Target, the bacterial peptide methionine sulfoxide reductase MsrA: MNEVATLGGGCFWCLEAVFLDVEGVTAVESGYAGGHVDAPSYEAVCNGETGHAEVVNLTFDPAVIGYREILEIFFATHDPTQLNRQGNDVGTQYRSVIFTHSVEQACIATAMRDELAARRFYDAPIVTQIEPLAGNYWPAEAYHQNYFANHPAQGYCAFVIAPKVAKFRQRFAHRLKSRRA

Starting design, a 92-residue minibinder: MDPEYKRRLIALVRKNVTDPELLARFIAIVDFVDEHPEEVTEERYEEFMEQMKEIILAFVREADIAEIEEGGELFMRLDALMRRYVERNRRR

Computed backbone of the complex, before any changes:
Amino acid sequence: MNEVATLGGGCFWCLEAVFLDVEGVTAVESGYAGGHVDAPSYEAVCNGETGHAEVVNLTFDPAVIGYREILEIFFATHDPTQLNRQGNDVGTQYRSVIFTHSVEQACIATAMRDELAARRFYDAPIVTQIEPLAGNYWPAEAYHQNYFANHPAQGYCAFVIAPKVAKFRQRFAHRLKSRRA
Amino acid sequence: MDPEYKRRLIALVRKNVTDPELLARFIAIVDFVDEHPEEVTEERYEEFMEQMKEIILAFVREADIAEIEEGGELFMRLDALMRRYVERNRRR
């Protein structure tokens, strides 16, 4: 029985590329969530006035990987201390945010954020928002899906996405689909 | 090239790339772009991009996530500068 997680942490191409190679994650869709505009276009979201975050919608098999382990990868693959930005991507659409699908997810997410803060894992306070999704998710346009695989030589892919994928593979080798090669 | 930007870029890579030959290659690329912008052709740019792959992998091995985020910003600025020079030199 599959479960769904909805996570924002910068440009959705980055999180998409990471989670596509996670064993137990059976689908990854880039999208928009948490705003006040129905069926937004990418361009509208980029203007920063829709209230939406760029997110990935992850379908995963909890018998293979649990929600807490999904969040461990999430927190390790972006900087959750940057308010309304992620690196060079500035705007509320790039905010660190967890949209929860249940009370149980909200409890796990809050506990994880509190644990990371208590361990002083980061040099600044964690600003990750935790909010119920409440059905407020919209898929992104088809050309955004699987973006890194389709454009590996593009500058953003080479200098922003690829380094994050490489760090993820280094830290989470035991979670890779590709580890079976 | 903005001297403060150049210092930040080199300092970040020097901190995280322990292989002295890779570090020297990176510094040579940055110095070439700074000192010889008229010679940054499309062919030269492609050579630099191929060299950057190994340098970035070495950087990521040591860098934490905050340094990877900063690196992305600084590498993208270098890329943008090189591409601007390629375009200017194409008109010559």
């Amino acid at each position: 029985m599959n479960e769904v997680a909805t996570l924002g942490g910068g440009c959705f191409w980055c999180l998409e590329a990471v989670f596509l190679d996670v064993e137990g994650v059976t689908a990854v869709e880039s999208g928009y969530a948490g705003g006040h505009v129905d069926a937004p276009s990418y361009e509208a979201v980029c203007n920063g006035e829709t209230g939406h975050a760029e997110v990935v919608n992850l379908t995963f098999d909890p018998a293979v990987i649990g929600y807490r382990e999904i969040l461990e990868i999430f927190f390790a693959t972006h900087d959750p201390t940057q308010l309304n930005r992620q690196g060079n991507d500035v705007g509320t659409q790039y905010r660190s945010v967890i949209f929860t699908h249940s009370v149980e997810q909200a409890c796990i997410a809050t506990a994880m954020r509190d644990e990371l803060a208590a361990r002083r894992f980061y040099d600044a306070p964690i600003v990750t928002q935790i909010e119920p999704l409440a059905g407020n998710y919209w898929p992104a346009e088809a050309y955004h899906q699987n973006y890194f695989a389709n454009h590996p030589a593009q500058g953003y892919c080479a200098f922003v996405i690829a380094p994050k994928v490489a760090k993820f593979r280094q830290r989470f080798a035991h979670r890779l689909k590709s580890r079976r090669a | 090239m903005d001297p403060e930007y150049k210092r930040r870029l080199i300092a970040l890579v020097r901190k995280n790339v322990t292989d002295p030959e890779l570090l020297a290659r990176f510094i040579a690329i940055v110095d070439f772009v700074d000192e010889h912008p008229e010679e940054v052709t499309e062919e030269r740019y492609e050579e630099f991009m191929e060299q950057m792959k190994e340098i970035i992998l070495a950087f990521v091995r040591e860098a934490d996530i905050a340094e990877i985020e900063e690196g992305g910003e600084l590498f993208m600025r270098l890329d943008a500068l090189m591409r601007r020079y390629v375009e200017r030199n194409r008109r010559r």

The site comprises a helical stretch of the target, bearing Y156, F159, P163, K164, A166, K167 and Q170, and the neighboring region around H78 and Q86 to N88. The binder meets it with helices 3 and 4 and the loop between them. Binder M49, M52, I56, F75, M76 and D79 surround target F159, while binder V60 and I68 lie against target P163 and K167. Binder E69 forms a salt bridge with target K164.

All structures and binding effects here come from computation rather than experiment. Each mutant of the binder is made from, and compared with, the best design so far, called the reference.

F75R with D79E is predicted to bind much more weakly than the starting design. Both helix 4 residues originally contact target F159, and the mutant cannot be placed reliably on the target. Exchanging an aromatic ring for a charged group beside F159 is a plausible cause, although the mutations are not separated.

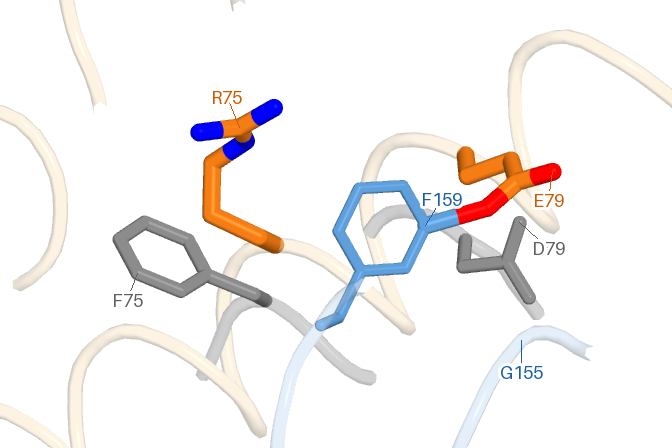
F75R and D79E beside target G155 and F159, with old side chains in gray, new ones in orange and target residues in blue. Only one of the repeated predictions is pictured each time, with dashes for its possible hydrogen bonds; some don't hold up in repeat predictions, and the text doesn't count them.

With M49D, L57R and I68L, predicted affinity falls sharply. In the reference, M49 meets target F159, L57 grazes target A166, and I68 rests on target P163 and K167. No dependable binding mode emerges. Two new charges on a nonpolar face may be responsible, as may the altered branching at position 68.

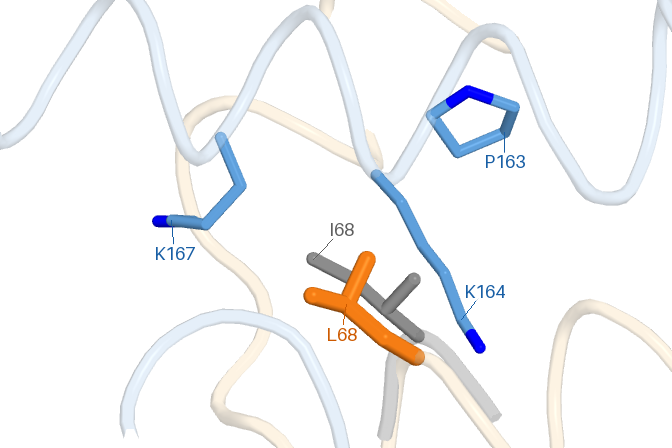
I68L, laid onto the earlier design's pose, with target P163, K164 and K167.

I68W alone is predicted to be strongly deleterious. The isoleucine fits against target P163 and K167, whereas the tryptophan mutant has no well-defined bound position. The space there is probably too small for an indole ring.

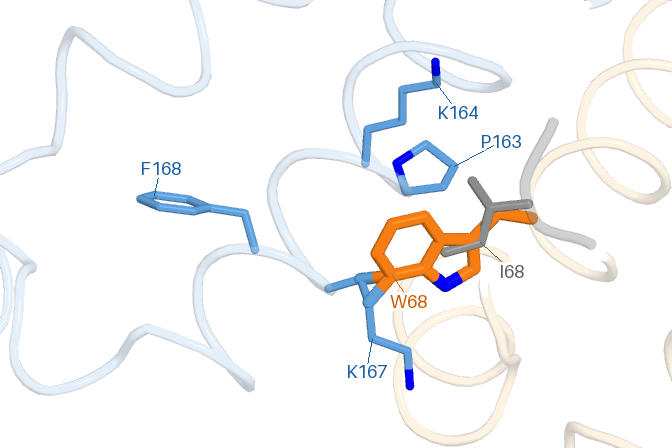
I68W with target P163, K164, K167 and F168.

Computed binding goes up with D64T and E70R, and this mutant becomes the reference. Neither loop position 64 nor helix 4 position 70 touches the target consistently, before or after, so contacts do not explain the gain. The binder becomes less negative, which could act through longer-range electrostatics.

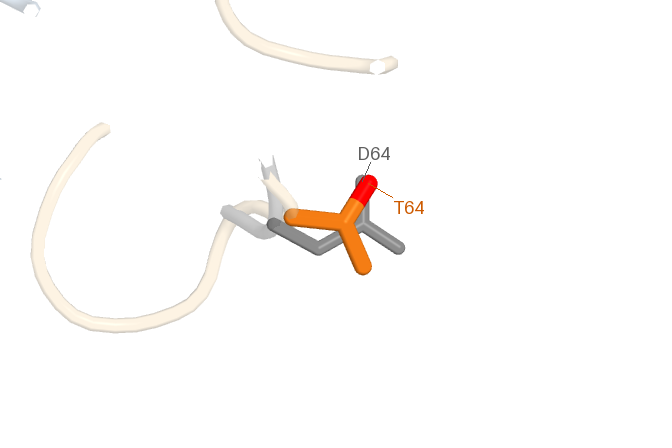
D64T, with no target residue close enough to be drawn.

A63R gives a much poorer predicted binder. This loop residue keeps its backbone hydrogen bond to target K167, and binder R61 gains one, but binder V60 loses its packing against target A166 and K167. The larger side chain may shift the end of helix 3.

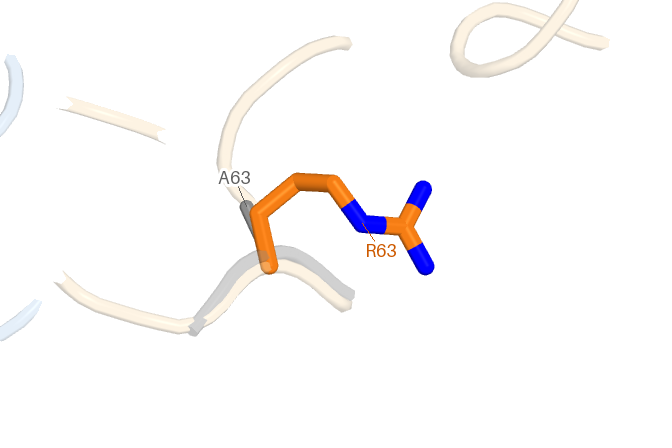
A63R, with no target residue near enough to appear.

I65M is predicted to be neutral and is not retained. At the start of helix 4, methionine preserves the contacts with target T77 and H78 and also reaches K164 and K167. The cost of ordering a more flexible side chain may offset that extra reach.

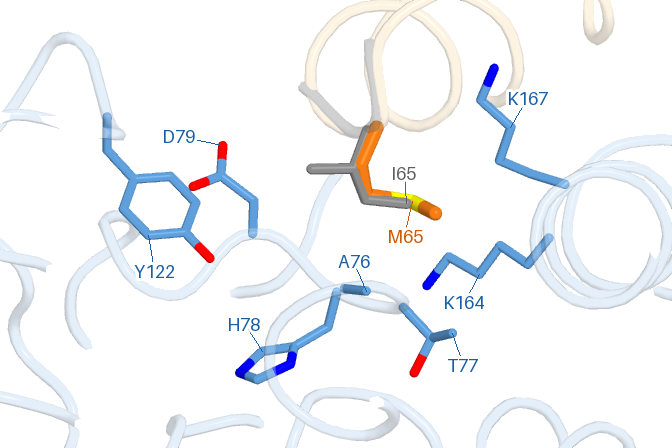
I65M among target T77, H78, Y122, K164 and K167.

Predicted affinity falls steeply with T64D and I68L. The restored aspartate lies near target D123, a like charge, which suggests why its earlier removal may have helped. L68 still contacts target P163 and K167 and adds K164, but may fit less well than the β-branched isoleucine. Either mutation could account for the loss.

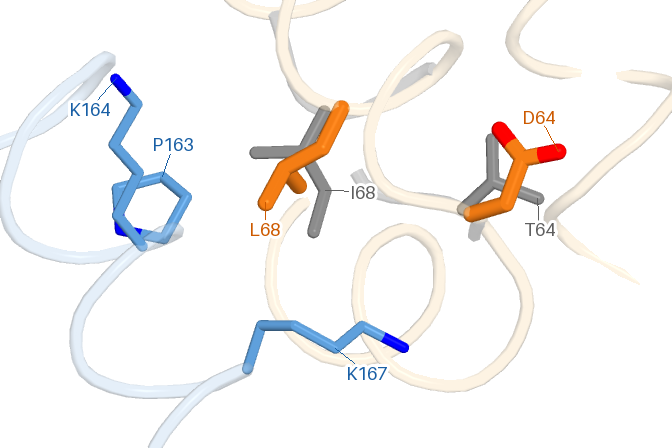
I68L and T64D, shown with target P163, K164 and K167.

The K15R and M49D mutant is predicted to bind more weakly. Position 15, in helix 1, makes no lasting target contact with either side chain. In helix 3, D49 gives up the methionine's contact with target F159, which is the likelier cause. New hydrogen bonds from binder E69 to target Q82 and G87 do not rescue the mutant.

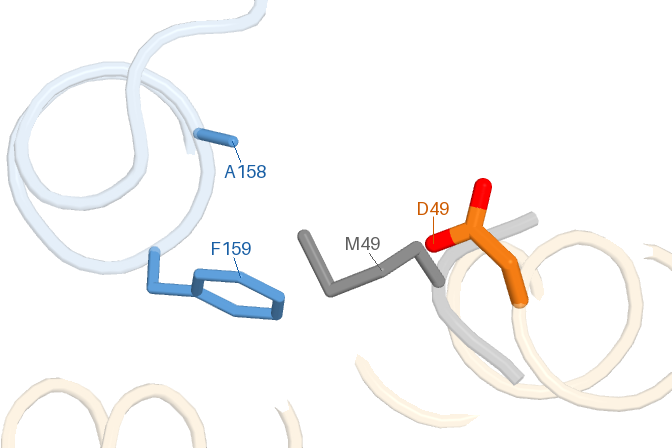
M49D beside target A158 and F159.

I56Y with M76P sends computed binding far down. In the reference, I56 contacts target F159 and P163, and M76 contacts target Y156, F159 and V160. The mutant's placement is uncertain. Tyrosine may crowd the center of the interface, and proline, lacking a backbone NH, may distort helix 4.

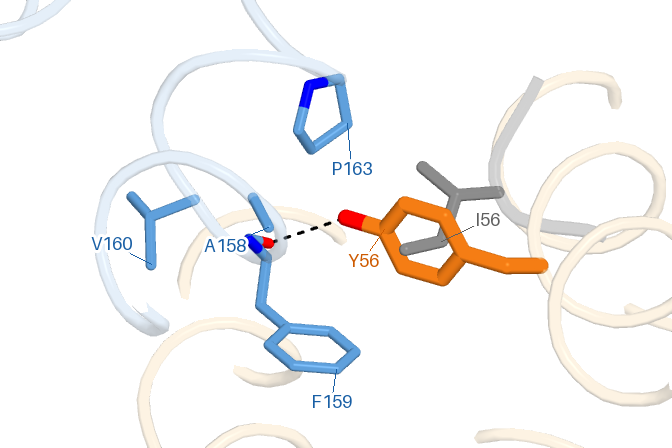
I56Y with target A158, F159, V160 and P163.

E73R and F75L leave predicted affinity about the same, and the reference stands. R73 keeps the contact with target N88, reaches Y156 and forms a salt bridge with target D89. L75 still meets target F159, suggesting that an aliphatic side chain can serve here, although a gain at one position could mask a loss at the other.

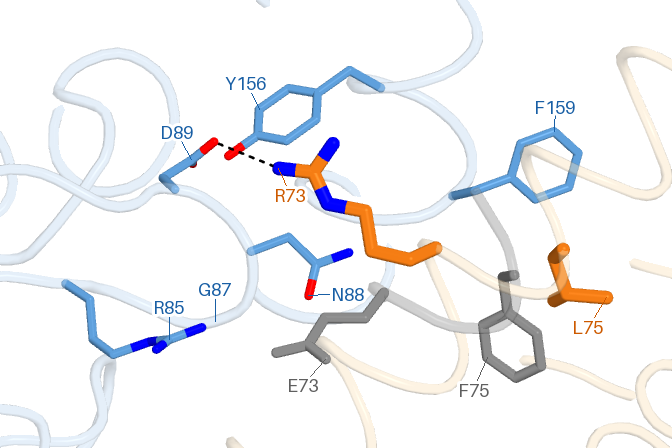
E73R and F75L with target N88, D89, Y156 and F159.

A66M is predicted to be beneficial and is carried forward. The alanine in helix 4 only brushes target D79, whereas methionine extends to target Y122. Binder E69 also settles against target K164. A flexible thioether side chain suits an aromatic ring, and this added contact probably underlies the gain.

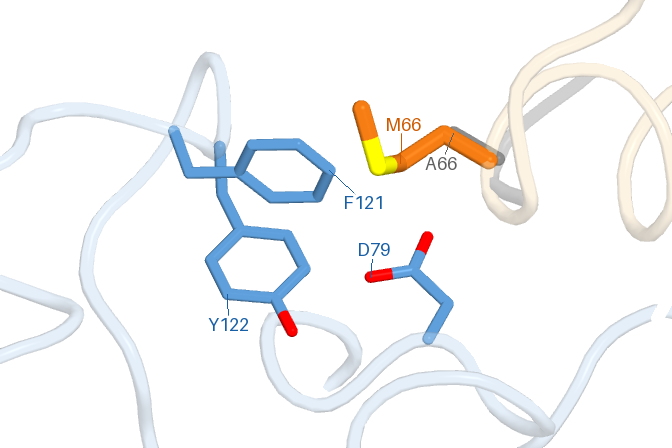
A66M with target D79, F121 and Y122.

With M49Y, K53A and P61R's position changed to proline (R61P), predicted affinity rises, and all three helix 3 mutations enter the reference. Y49 retains contact with target F159, lies against G155 and hydrogen bonds to the target backbone at A153, Q154 and G155. Tyrosine suits this spot by offering both a ring and a polar tip. A53 lightly touches target F159, where lysine had no stable contact, and P61 keeps the backbone hydrogen bond to target Q170. Binder L57 now meets target A162. This mutant alone cannot apportion the credit.

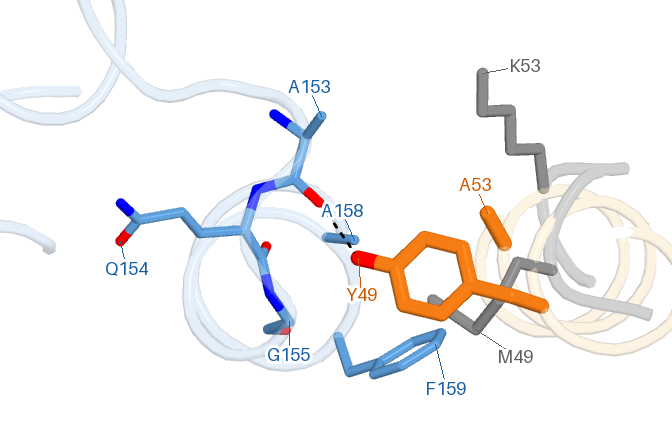
M49Y and K53A with target A153, Q154, G155, A158 and F159.

The single reversion P61R is predicted to bind far more weakly. The backbone hydrogen bond to target Q170 persists, but binder Y49 loses its hold on target G155, and binder L57 leaves target A162. Proline therefore matters in this background, perhaps by shaping the end of helix 3 so that the rest of the helix sits favorably.

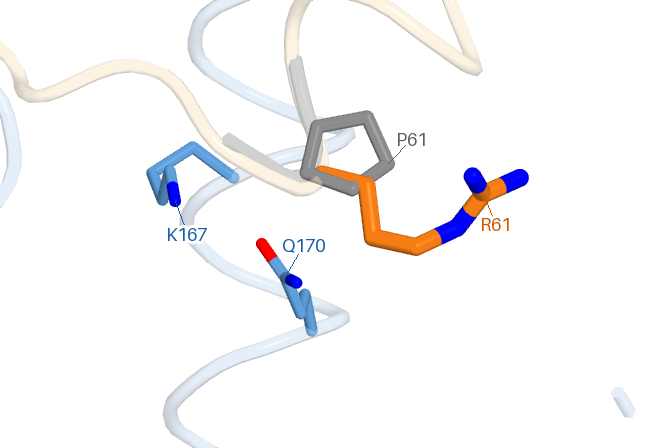
P61R beside target K167 and Q170.

M52F with L57Y makes a far poorer predicted binder. F52 contacts target F159 as the methionine did, while Y57 meets target A166 instead of A162. Binder Y49 and M76 both lose contact with target G155, suggesting that one or both larger rings displace the helices.

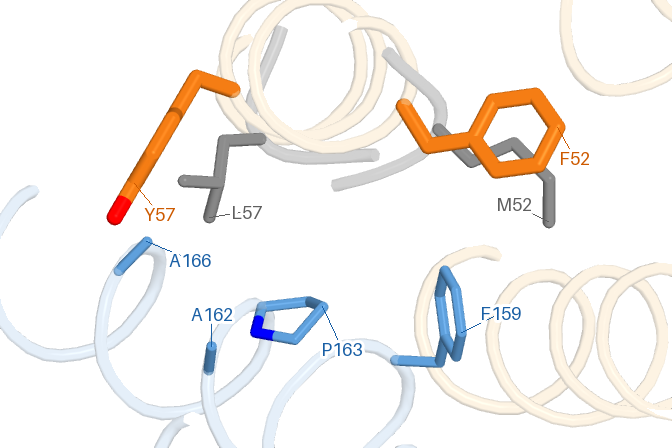
L57Y and M52F with target F159, A162, P163 and A166.

When L57Y is paired with E73R, computed binding goes down sharply. Position 57 again trades target A162 for A166, and binder Y49 again parts from target G155. R73 contacts target N88 without its earlier salt bridge. The shared pattern points to L57Y, though it is never tested alone.

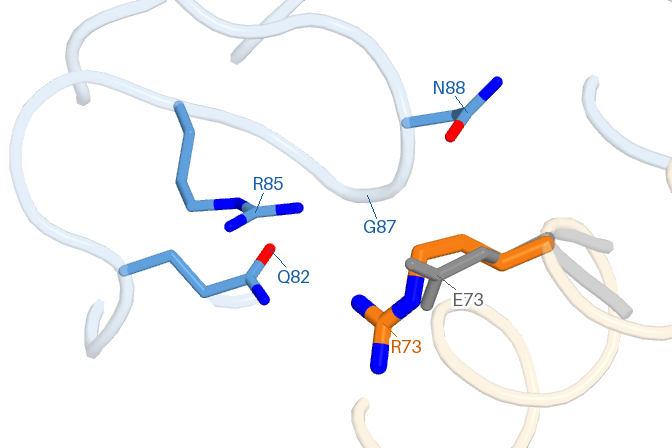
E73R with target Q82, R85, G87 and N88.

Y49L and F75L together are predicted to be deleterious. Both leucines maintain contact with target F159, but L49 has no hydroxyl to bond with the target backbone from A153 to G155. Binder L57 and M76 also lose target A162 and G155, respectively. Because F75L appeared earlier in a neutral mutant, loss of the tyrosine is the more likely cause.

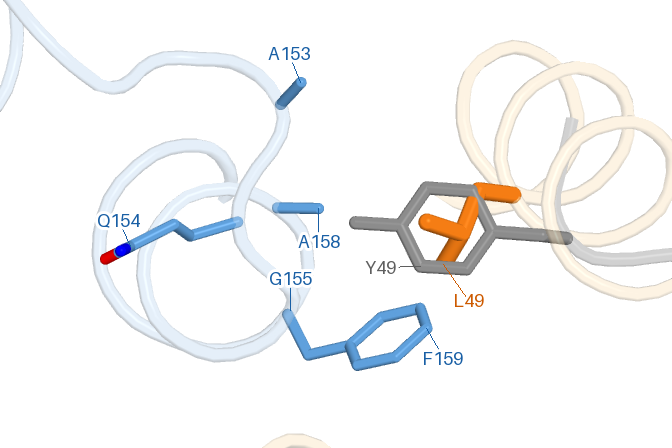
Y49L with target A153, Q154, G155, A158 and F159.

A53I with G72T causes a large fall in predicted affinity. The original small residues only skim the target. I53 now lies against target A158 and F159, and T72 against target F159, V160 and P163, yet binder Y49 loses target G155 and binder L57 loses target A162. The added bulk seems to wedge the surfaces apart.

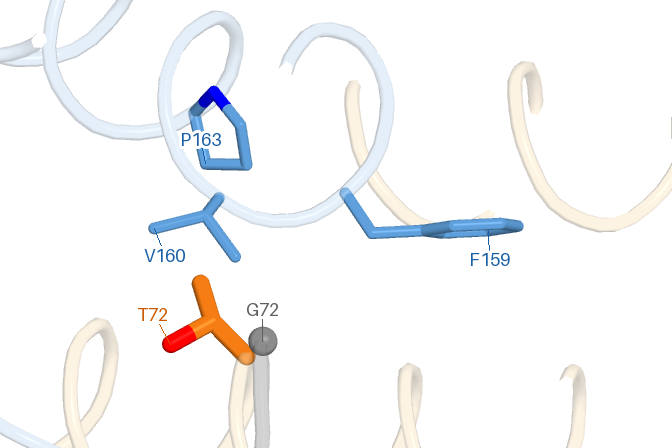
G72T facing target F159, V160 and P163.

The Y49A, L57M and V60W mutant is predicted to bind much more weakly. Neither A49 nor M57 stays in touch with the target. W60 keeps the valine's neighbors and adds target Q170, but loses the backbone hydrogen bond to target K167. Binder I56 and M66 also separate from target P163 and Y122, respectively. The damage cannot be assigned to any one mutation.

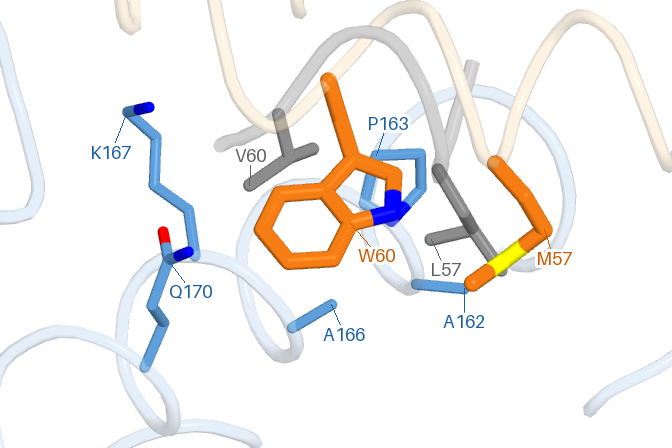
V60W and L57M with target A162, P163, A166, K167 and Q170.

The best design carries M49Y, K53A, R61P, D64T, A66M and E70R. It is predicted to bind far more tightly than the starting design, and its interface is modelled with confidence.

Final sequence: MDPEYKRRLIALVRKNVTDPELLARFIAIVDFVDEHPEEVTEERYEEFYEQMAEIILAFVPEATIMEIERGGELFMRLDALMRRYVERNRRR

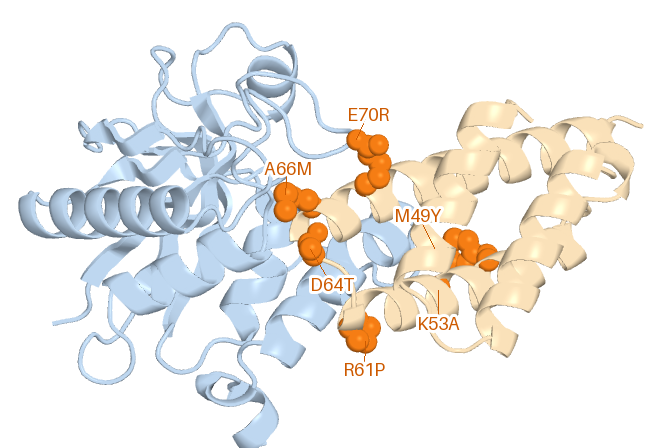
The final complex, with the target in pale blue, the binder in pale orange and side chains that differ from the start as orange spheres.

The predictions favor a binder that encloses target F159 with largely nonpolar side chains, here Y49, M52, F75 and M76, and covers target P163 with the medium-sized aliphatic residues I56, V60 and I68. Tyrosine is preferred at binder position 49, where it also bonds to the target backbone, while leucine appears acceptable at 75. Around this core, the favored design has leucine at 57 against target A162, proline at 61 ending helix 3, and methionine at 66 reaching target Y122. It preserves backbone hydrogen bonds to target K167 and Q170 and the salt bridge from binder E69 to target K164.

Single mutations in the binder argue against tryptophan at 68 and arginine at 61 or 63. Combined mutations suggest, less directly, avoiding charge at 49 and 75, aspartate at 64, large rings at 56, 57 and 60, proline at 76, and added bulk at 53 and 72. Extra local contacts do not by themselves raise predicted affinity, particularly when helix 3 loses its fit against target G155 and A162.